# Reshaping a nanobody interface on an S4 domain protein

The target was an RNA-binding S4 domain-containing protein from an unclassified Catenovulum, and the sequence used may be just one domain of it. The site comprised several strands and neighbouring loops, with a helix at one edge. The binder was a nanobody of 112 residues, numbered here sequentially rather than by an antibody scheme. All structures and outcomes were computed predictions, and real binding may differ.

Target sequence: MNIIVIKQQPIELYKLLKLEALVYGGGEAKMVIADGLVKLNGRTETQKRKKILAGDIIEFNGESFQVELAPDTELTADDLAEVERIKQLRQIEPAEPTTQTAKKPKRRPIQF

Starting nanobody: EVQLVESGGGLVQAGGSLRLSCVASGIPIEFQSMAWYRQPPGNERDWVATIRDEAILYADSVKGRFTVSRDNAKNTLYLQMNSLEPEDTATYYCWDTMLRIWGQGTLVTVSS

Predicted structure:
């Protein structure tokens, strides 16, 4: 399992993929997320701007990444409030089915 | 103060089973990213397993033999270890990756 060390949180999912060089650029990051190739905490995530916090697990391309905050990181008051807001929303947000909200193309009907 | 306390270690014959417990106090573990690590005698700590929401990840060396679970009502993380081998001999530690807090450890000895 790989460790991603962040110096700031929250961070958007597509920016994290780009920053860690897991994709060649922001266009690829957005595409792989939209295509349902990325899992966040065990569930497929299709929102490119999904906020990522320390403790999150990202799975992509057969590899797993544990997100950790760098030691001695001081977050701004605004960032601390946003982190707390995200944690609370995650605790009350219902699980989404993995197959219903993805914007994957349907299978082509001309397969013979 | 947040504390993690492991228990359930002991001496077991090869092929046997043990269940380790990690009782947390000071924070609900339900929304934490929790891990098990182990330190074989004279060696560094090795990652064993991680649980975060619906993500449950295992080191290849323990897949199919070890199972992580939690009981949120008891605020307890478990490690069920089956088909134990002498190479599983180690001190086992509970780890909260978000708070960066270790437990005290519990010793598991697997004899042949």
């Amino acid at each position: 399992m790989n460790i991603i060390v962040i110096k700031q949180q929250p961070i958007e999912l597509y920016k994290l993929l780009k920053l860690e060089a897991l994709v060649y650029g922001g266009g690829e990051a957005k595409m792989v997320i939209a295509d349902g190739l990325v899992k966040l905490n065990g569930r497929t995530e299709t929102q490119k701007r999904k906020k990522i916090l320390a403790g999150d697990i990202i799975e992509f391309n057969g590899e797993s990444f544990q997100v950790e905050l760098a030691p001695d990181t001081e977050l701004t008051a605004d960032d601390l409030a946003e982190v707390e807001r995200i944690k609370q929303l995650r605790q009350i947000e219902p699980a989404e089915p993995t197959t219903q909200t993805a914007k994957k193309p349907k299978r082509r009907p001309i397969q013979f | 103060e947040v504390q993690l306390v492991e228990s359930g270690g002991g001496l077991v014959q090869a092929g046997g089973s043990l269940r380790l417990s990690c009782v947390a106090s000071g924070i609900p573990i339900e929304f934490q990213s929790m891990a098990w690590y182990r330190q074989p005698p004279g060696n560094e700590r090795d990652w064993v397993a991680t649980i975060r929401d619906e993500a449950i990840l295992y080191a290849d060396s323990v897949k199919g033999r070890f199972t992580v679970s939690r009981d949120n009502a008891k605020n307890t993380l478990y490690l069920q270890m089956n088909s134990l081998e002498p190479e599983d001999t180690a001190t086992y530690y509970c780890w909260d990756t978000m708070l960066r807090i270790w437990g005290q450890g519990t010793l598991v000895t697997v004899s042949s």

Each round made one replacement in the working design, the best nanobody found up to that point.

## The CDR3 edge and the CDR2 face

Round 1 made the replacement M98F in CDR3, where the methionine only grazed target residues A54, G55 and K87. The variant was predicted to bind far more weakly than the working design and could not be placed reliably. Those faint contacts do not explain so large a loss, although a rigid ring may fit poorly where a flexible chain can bend away.

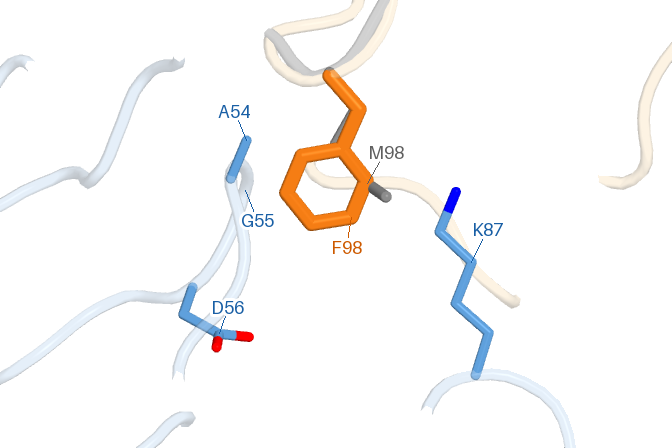
M98F overlaid on the earlier pose near target A54, G55 and K87, with the old side chain gray, the new one orange and target residues blue. These views use one predicted model apiece and draw its polar contacts as dashes; the discussion ignores those that don't recur across predictions.

Round 2 tried T50N in CDR2, where the threonine rested against target I57. Modelled binding rose, and the variant became the working design. The asparagine kept the I57 contact, reached target M1 and formed a hydrogen bond with target Q66. Its amide extends farther than a threonine hydroxyl, which probably let it pair with the glutamine.

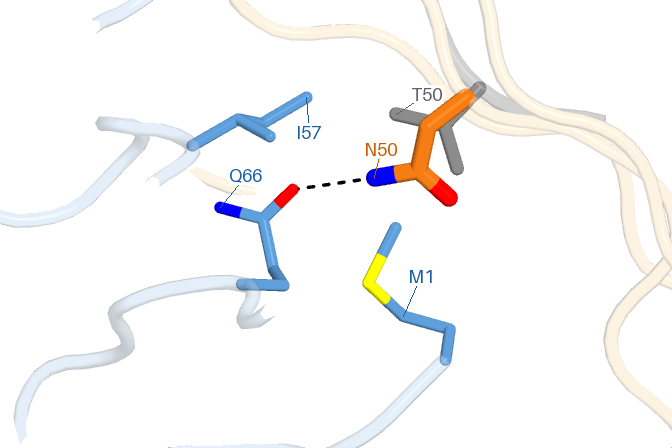
T50N with target M1, I57 and Q66.

Round 3 introduced L57M at a CDR2 leucine lying against target M1 and I57. The predicted complex was much less stable, with no dependable arrangement of the two proteins. Methionine is also hydrophobic, so the compact, branched shape of leucine may have mattered.

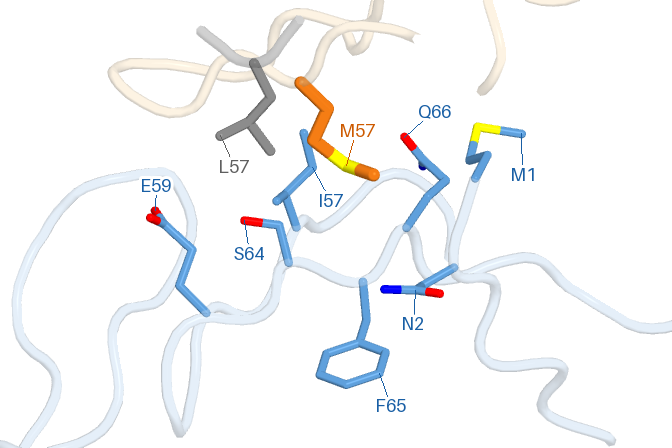
L57M with target M1, I57, E59 and S64.

Round 4 lengthened a CDR2 side chain that touched target N41, through D53E. In the model, this nanobody underperformed the working design. The glutamate still met N41, and binder L57 gained a contact with target S64, so the contacts offered no clear reason for the decline.

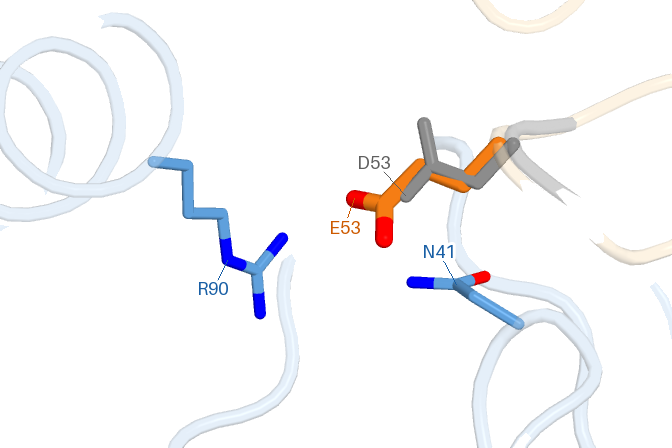
D53E with target N41 and R90.

## Charged and polar contacts

Round 5 tested R100M in CDR3. The arginine formed a salt bridge with target E68 and leaned on target P71. Predicted binding moved sharply downward, and the binder's position became uncertain. Methionine keeps a long chain but lacks the charged tip, which plausibly suited this acidic part of the target.

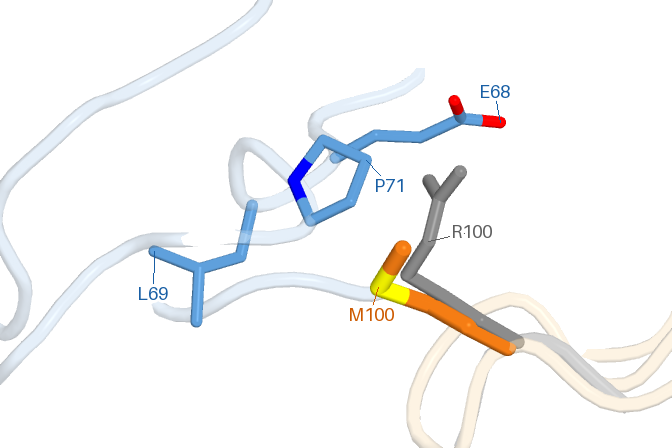
R100M with target E68, L69 and P71.

Round 6 made R52S in CDR2. This arginine contacted target N41 and I57 and formed a salt bridge with D56, but also lay near the like charge of target R90. The variant's computed hold on the target was far weaker, and no convincing complex emerged. Serine removed any repulsion, but was probably too short to cover the same surface.

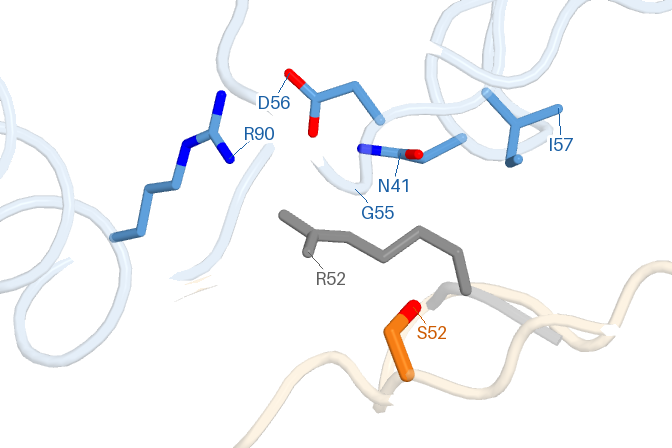
R52S with target N41, D56, I57 and R90.

Round 7 turned to T97Y in CDR3, where the threonine lay against target Q66 and hydrogen-bonded to it. With tyrosine in place, the binder was expected to fall well short of the working design, and its orientation was unresolved. Although tyrosine has a hydroxyl, it carries it at the end of a large ring, probably too far out to preserve that bond.

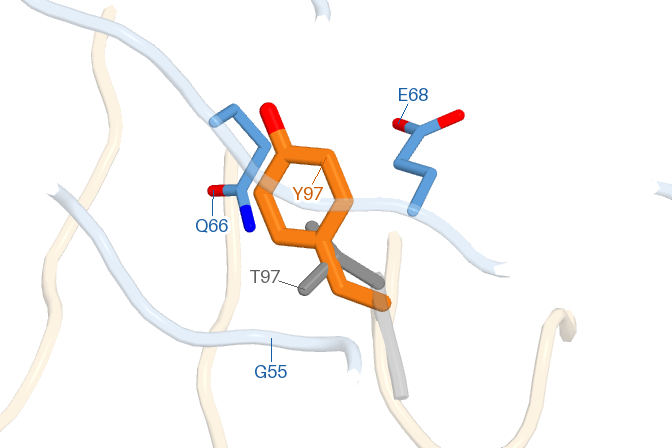
T97Y overlaid on the earlier pose near target G55, Q66 and E68.

## The surface around target N41 and D56

Round 8 tried R52Y, again replacing the arginine that touched target N41 and I57 and paired with D56. Binding rose in the model, and the working design now carried both N50 and Y52. The tyrosine lay across target N41, G55 and D56. Elsewhere, binder D53 gained a salt bridge with target R43 and binder M98 settled against G55, while binder L57 lost contact with target I57.

The salt bridge to D56 was therefore dispensable. A broad, neutral ring probably covered this surface well while avoiding a positive charge near target R90.

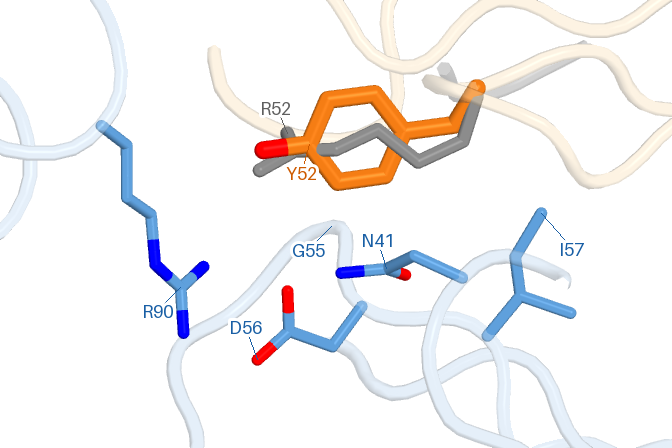
R52Y with target N41, G55, D56 and R90.

Round 9 used Y52A to remove the ring from target N41, G55 and D56. The modelled complex was much less stable. Alanine touched only target I57. Binder L57 also regained that contact, and binder M98 shifted from target G55 to K87. Together with the serine result, this suggested that position 52 needed a large side chain.

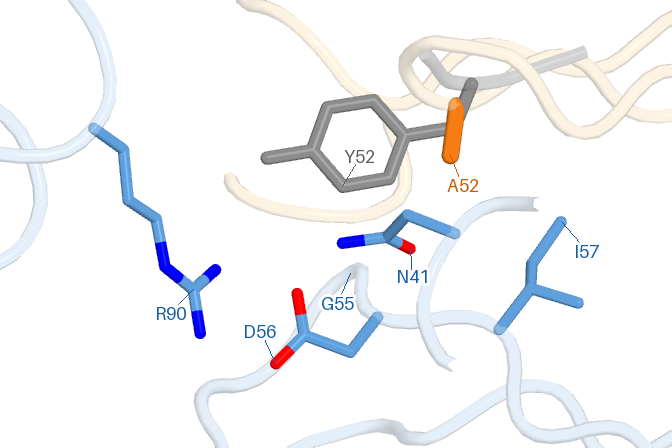
Y52A with target N41, G55, D56 and I57.

Round 10 made Y52F, taking only the hydroxyl from the residue covering those same three target positions. The variant was predicted to perform about like the working design, so Y52 stayed. Phenylalanine kept all three contacts and added target I57, which binder N50 ceased to touch. The ring, rather than the hydroxyl, appeared to supply the benefit.

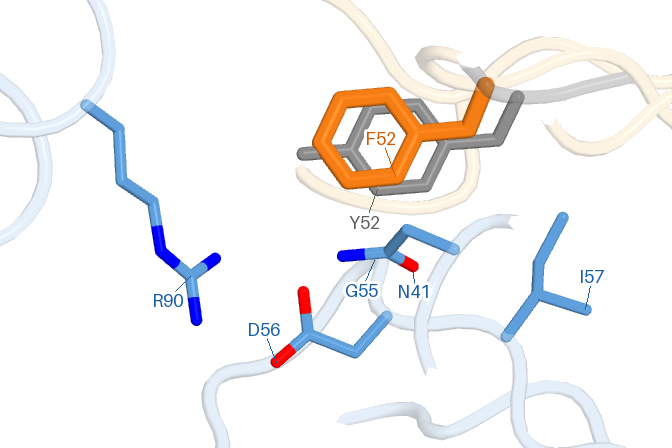
Y52F with target N41, G55, D56 and I57.

## The Q66 strand and its surroundings

Round 11 tested R100W. In the current working design, the arginine touched target P71 but no longer formed a salt bridge with E68. Computed binding moved steeply downward, leaving no trustworthy placement. Tryptophan often stacks well on proline, yet it served no better than methionine as a substitute here. A flexible, positive side chain near E68 may have helped even without a direct bridge.

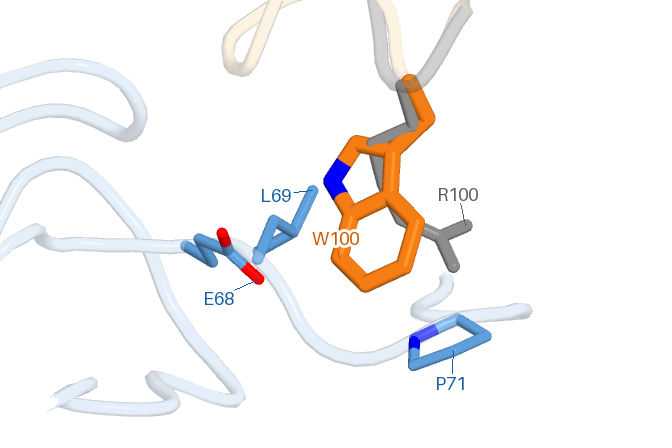
R100W overlaid on the earlier pose near target E68, L69 and P71.

Round 12 restored the starting threonine through N50T, removing the asparagine that touched target M1 and I57 and bonded to Q66. The predicted hold on the target was far weaker. The nanobody adopted a different pose, in which T50 hydrogen-bonded to target E28. This variant differed from the starting design only by Y52, so the tyrosine's advantage seemed to depend on N50 anchoring the original pose.

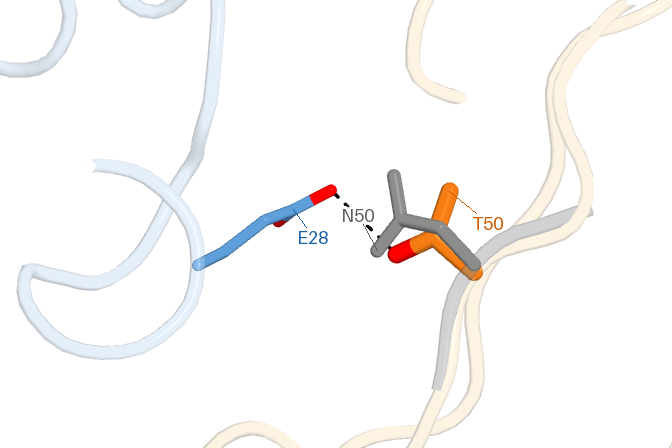
N50T near target E28, with the old binder overlaid on the new pose.

Round 13 introduced L57Y at the leucine, which now sat against target M1 and E59. The binder appeared, in the model, to be much poorer than the working design, and its docking was ambiguous. The ring may have been too bulky for the space beside M1.

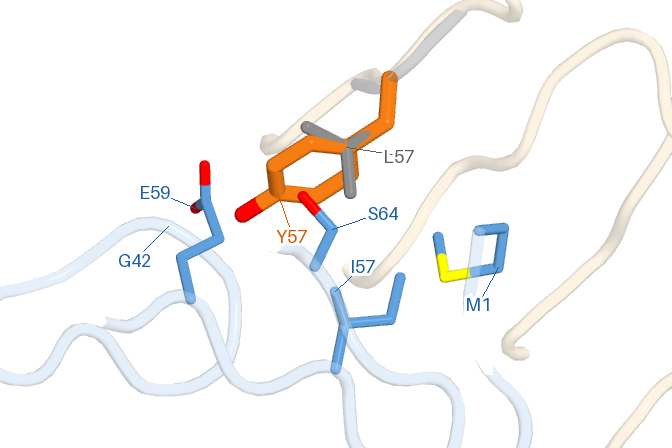
L57Y overlaid on the earlier pose near target M1, I57 and E59.

Round 14 tried N50L, again at the residue linking target M1, I57 and Q66. Predicted binding dropped heavily, and no clear pose was found. Leucine is close to asparagine in size and might have suited the two hydrophobic neighbours, but its side chain cannot hydrogen-bond. As with threonine, the missing amide link to Q66 was the likely problem.

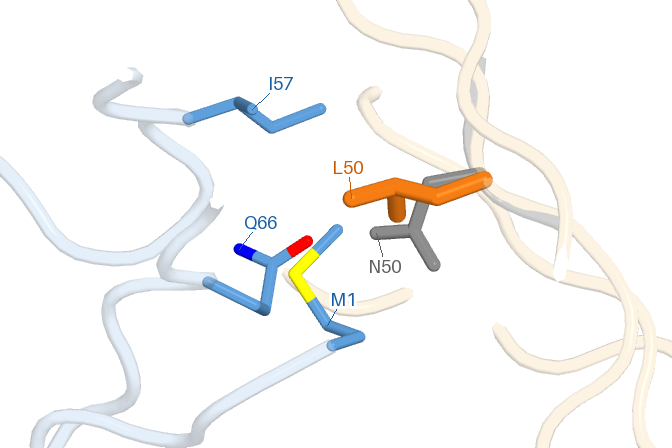
N50L overlaid on the earlier pose near target M1, I57 and Q66.

Round 15 made the opposite exchange, L57N, beside target M1 and E59. The complex was computed to be far less stable, with its geometry in doubt. Asparagine has a similar branched outline but is polar. Alongside the methionine and tyrosine results, this suggested that both the shape and the hydrophobicity of leucine counted.

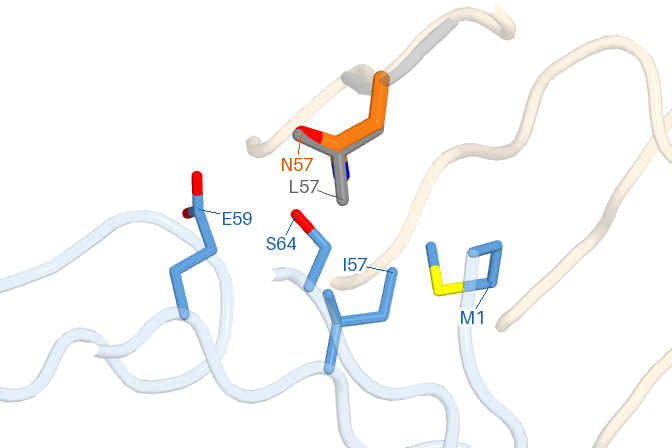
L57N overlaid on the earlier pose near target M1, I57 and E59.

Round 16 tested T97L at the threonine that touched and hydrogen-bonded to target Q66. The variant was predicted to underperform the working design by a wide margin and lacked a well-defined binding mode. Leucine, like tyrosine, added bulk and removed the short hydroxyl, and either change could have disrupted the fit.

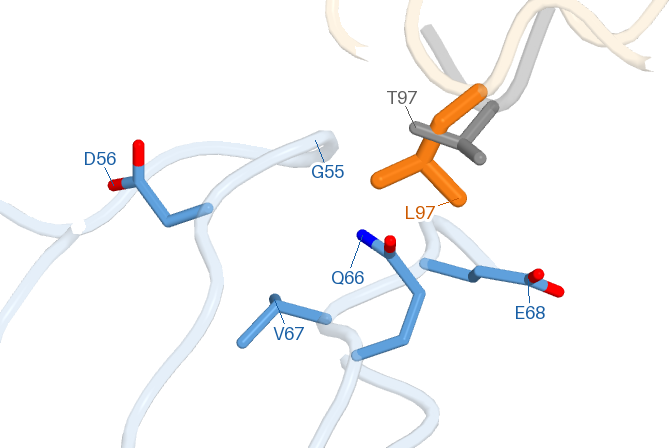
T97L overlaid on the earlier pose near target G55, Q66 and E68.

## What the target favors

The best design came from round 8 and carried T50N and R52Y. It was predicted to bind far better than the starting nanobody, with a confidently modelled interface.

Final nanobody: EVQLVESGGGLVQAGGSLRLSCVASGIPIEFQSMAWYRQPPGNERDWVANIYDEAILYADSVKGRFTVSRDNAKNTLYLQMNSLEPEDTATYYCWDTMLRIWGQGTLVTVSS

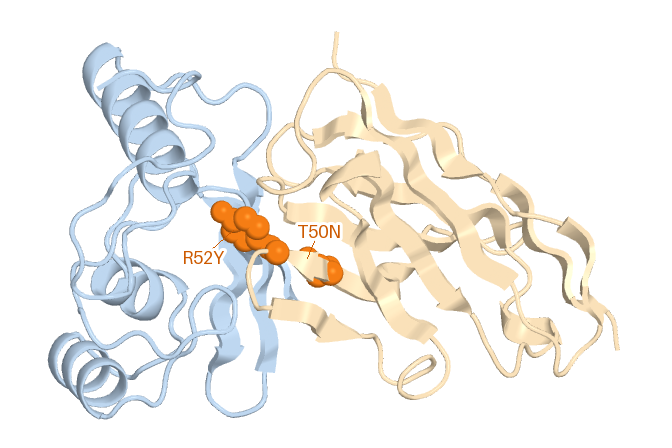
The final complex, with the target pale blue, the binder pale orange and the side chains that differ from the start shown as orange spheres.

The predictions favored an interface carried mainly by CDR2 and supported by CDR3. Target Q66 was best served by two compact polar partners, asparagine at binder position 50 and threonine at 97. The surface formed by target N41, G55 and D56 favored an aromatic ring at position 52, either tyrosine or phenylalanine. Leucine was preferred at 57, beside target M1, and arginine at 100, beside target P71.

Binder D53 and E54 formed salt bridges with target R43, and the backbones of E54 and A55 hydrogen-bonded to that of target N41. Binder S33 bonded to the backbone of target G55, while F31 and W47 touched target Q91 and M1, respectively. Of these binder residues only D53 was varied, so the importance of the others remained untested.

The predictions argued against small side chains at 52, threonine or leucine at 50, added bulk at 97 and hydrophobic substitutes at 100. They also disfavored methionine, tyrosine or asparagine at 57, glutamate at 53 and phenylalanine at 98.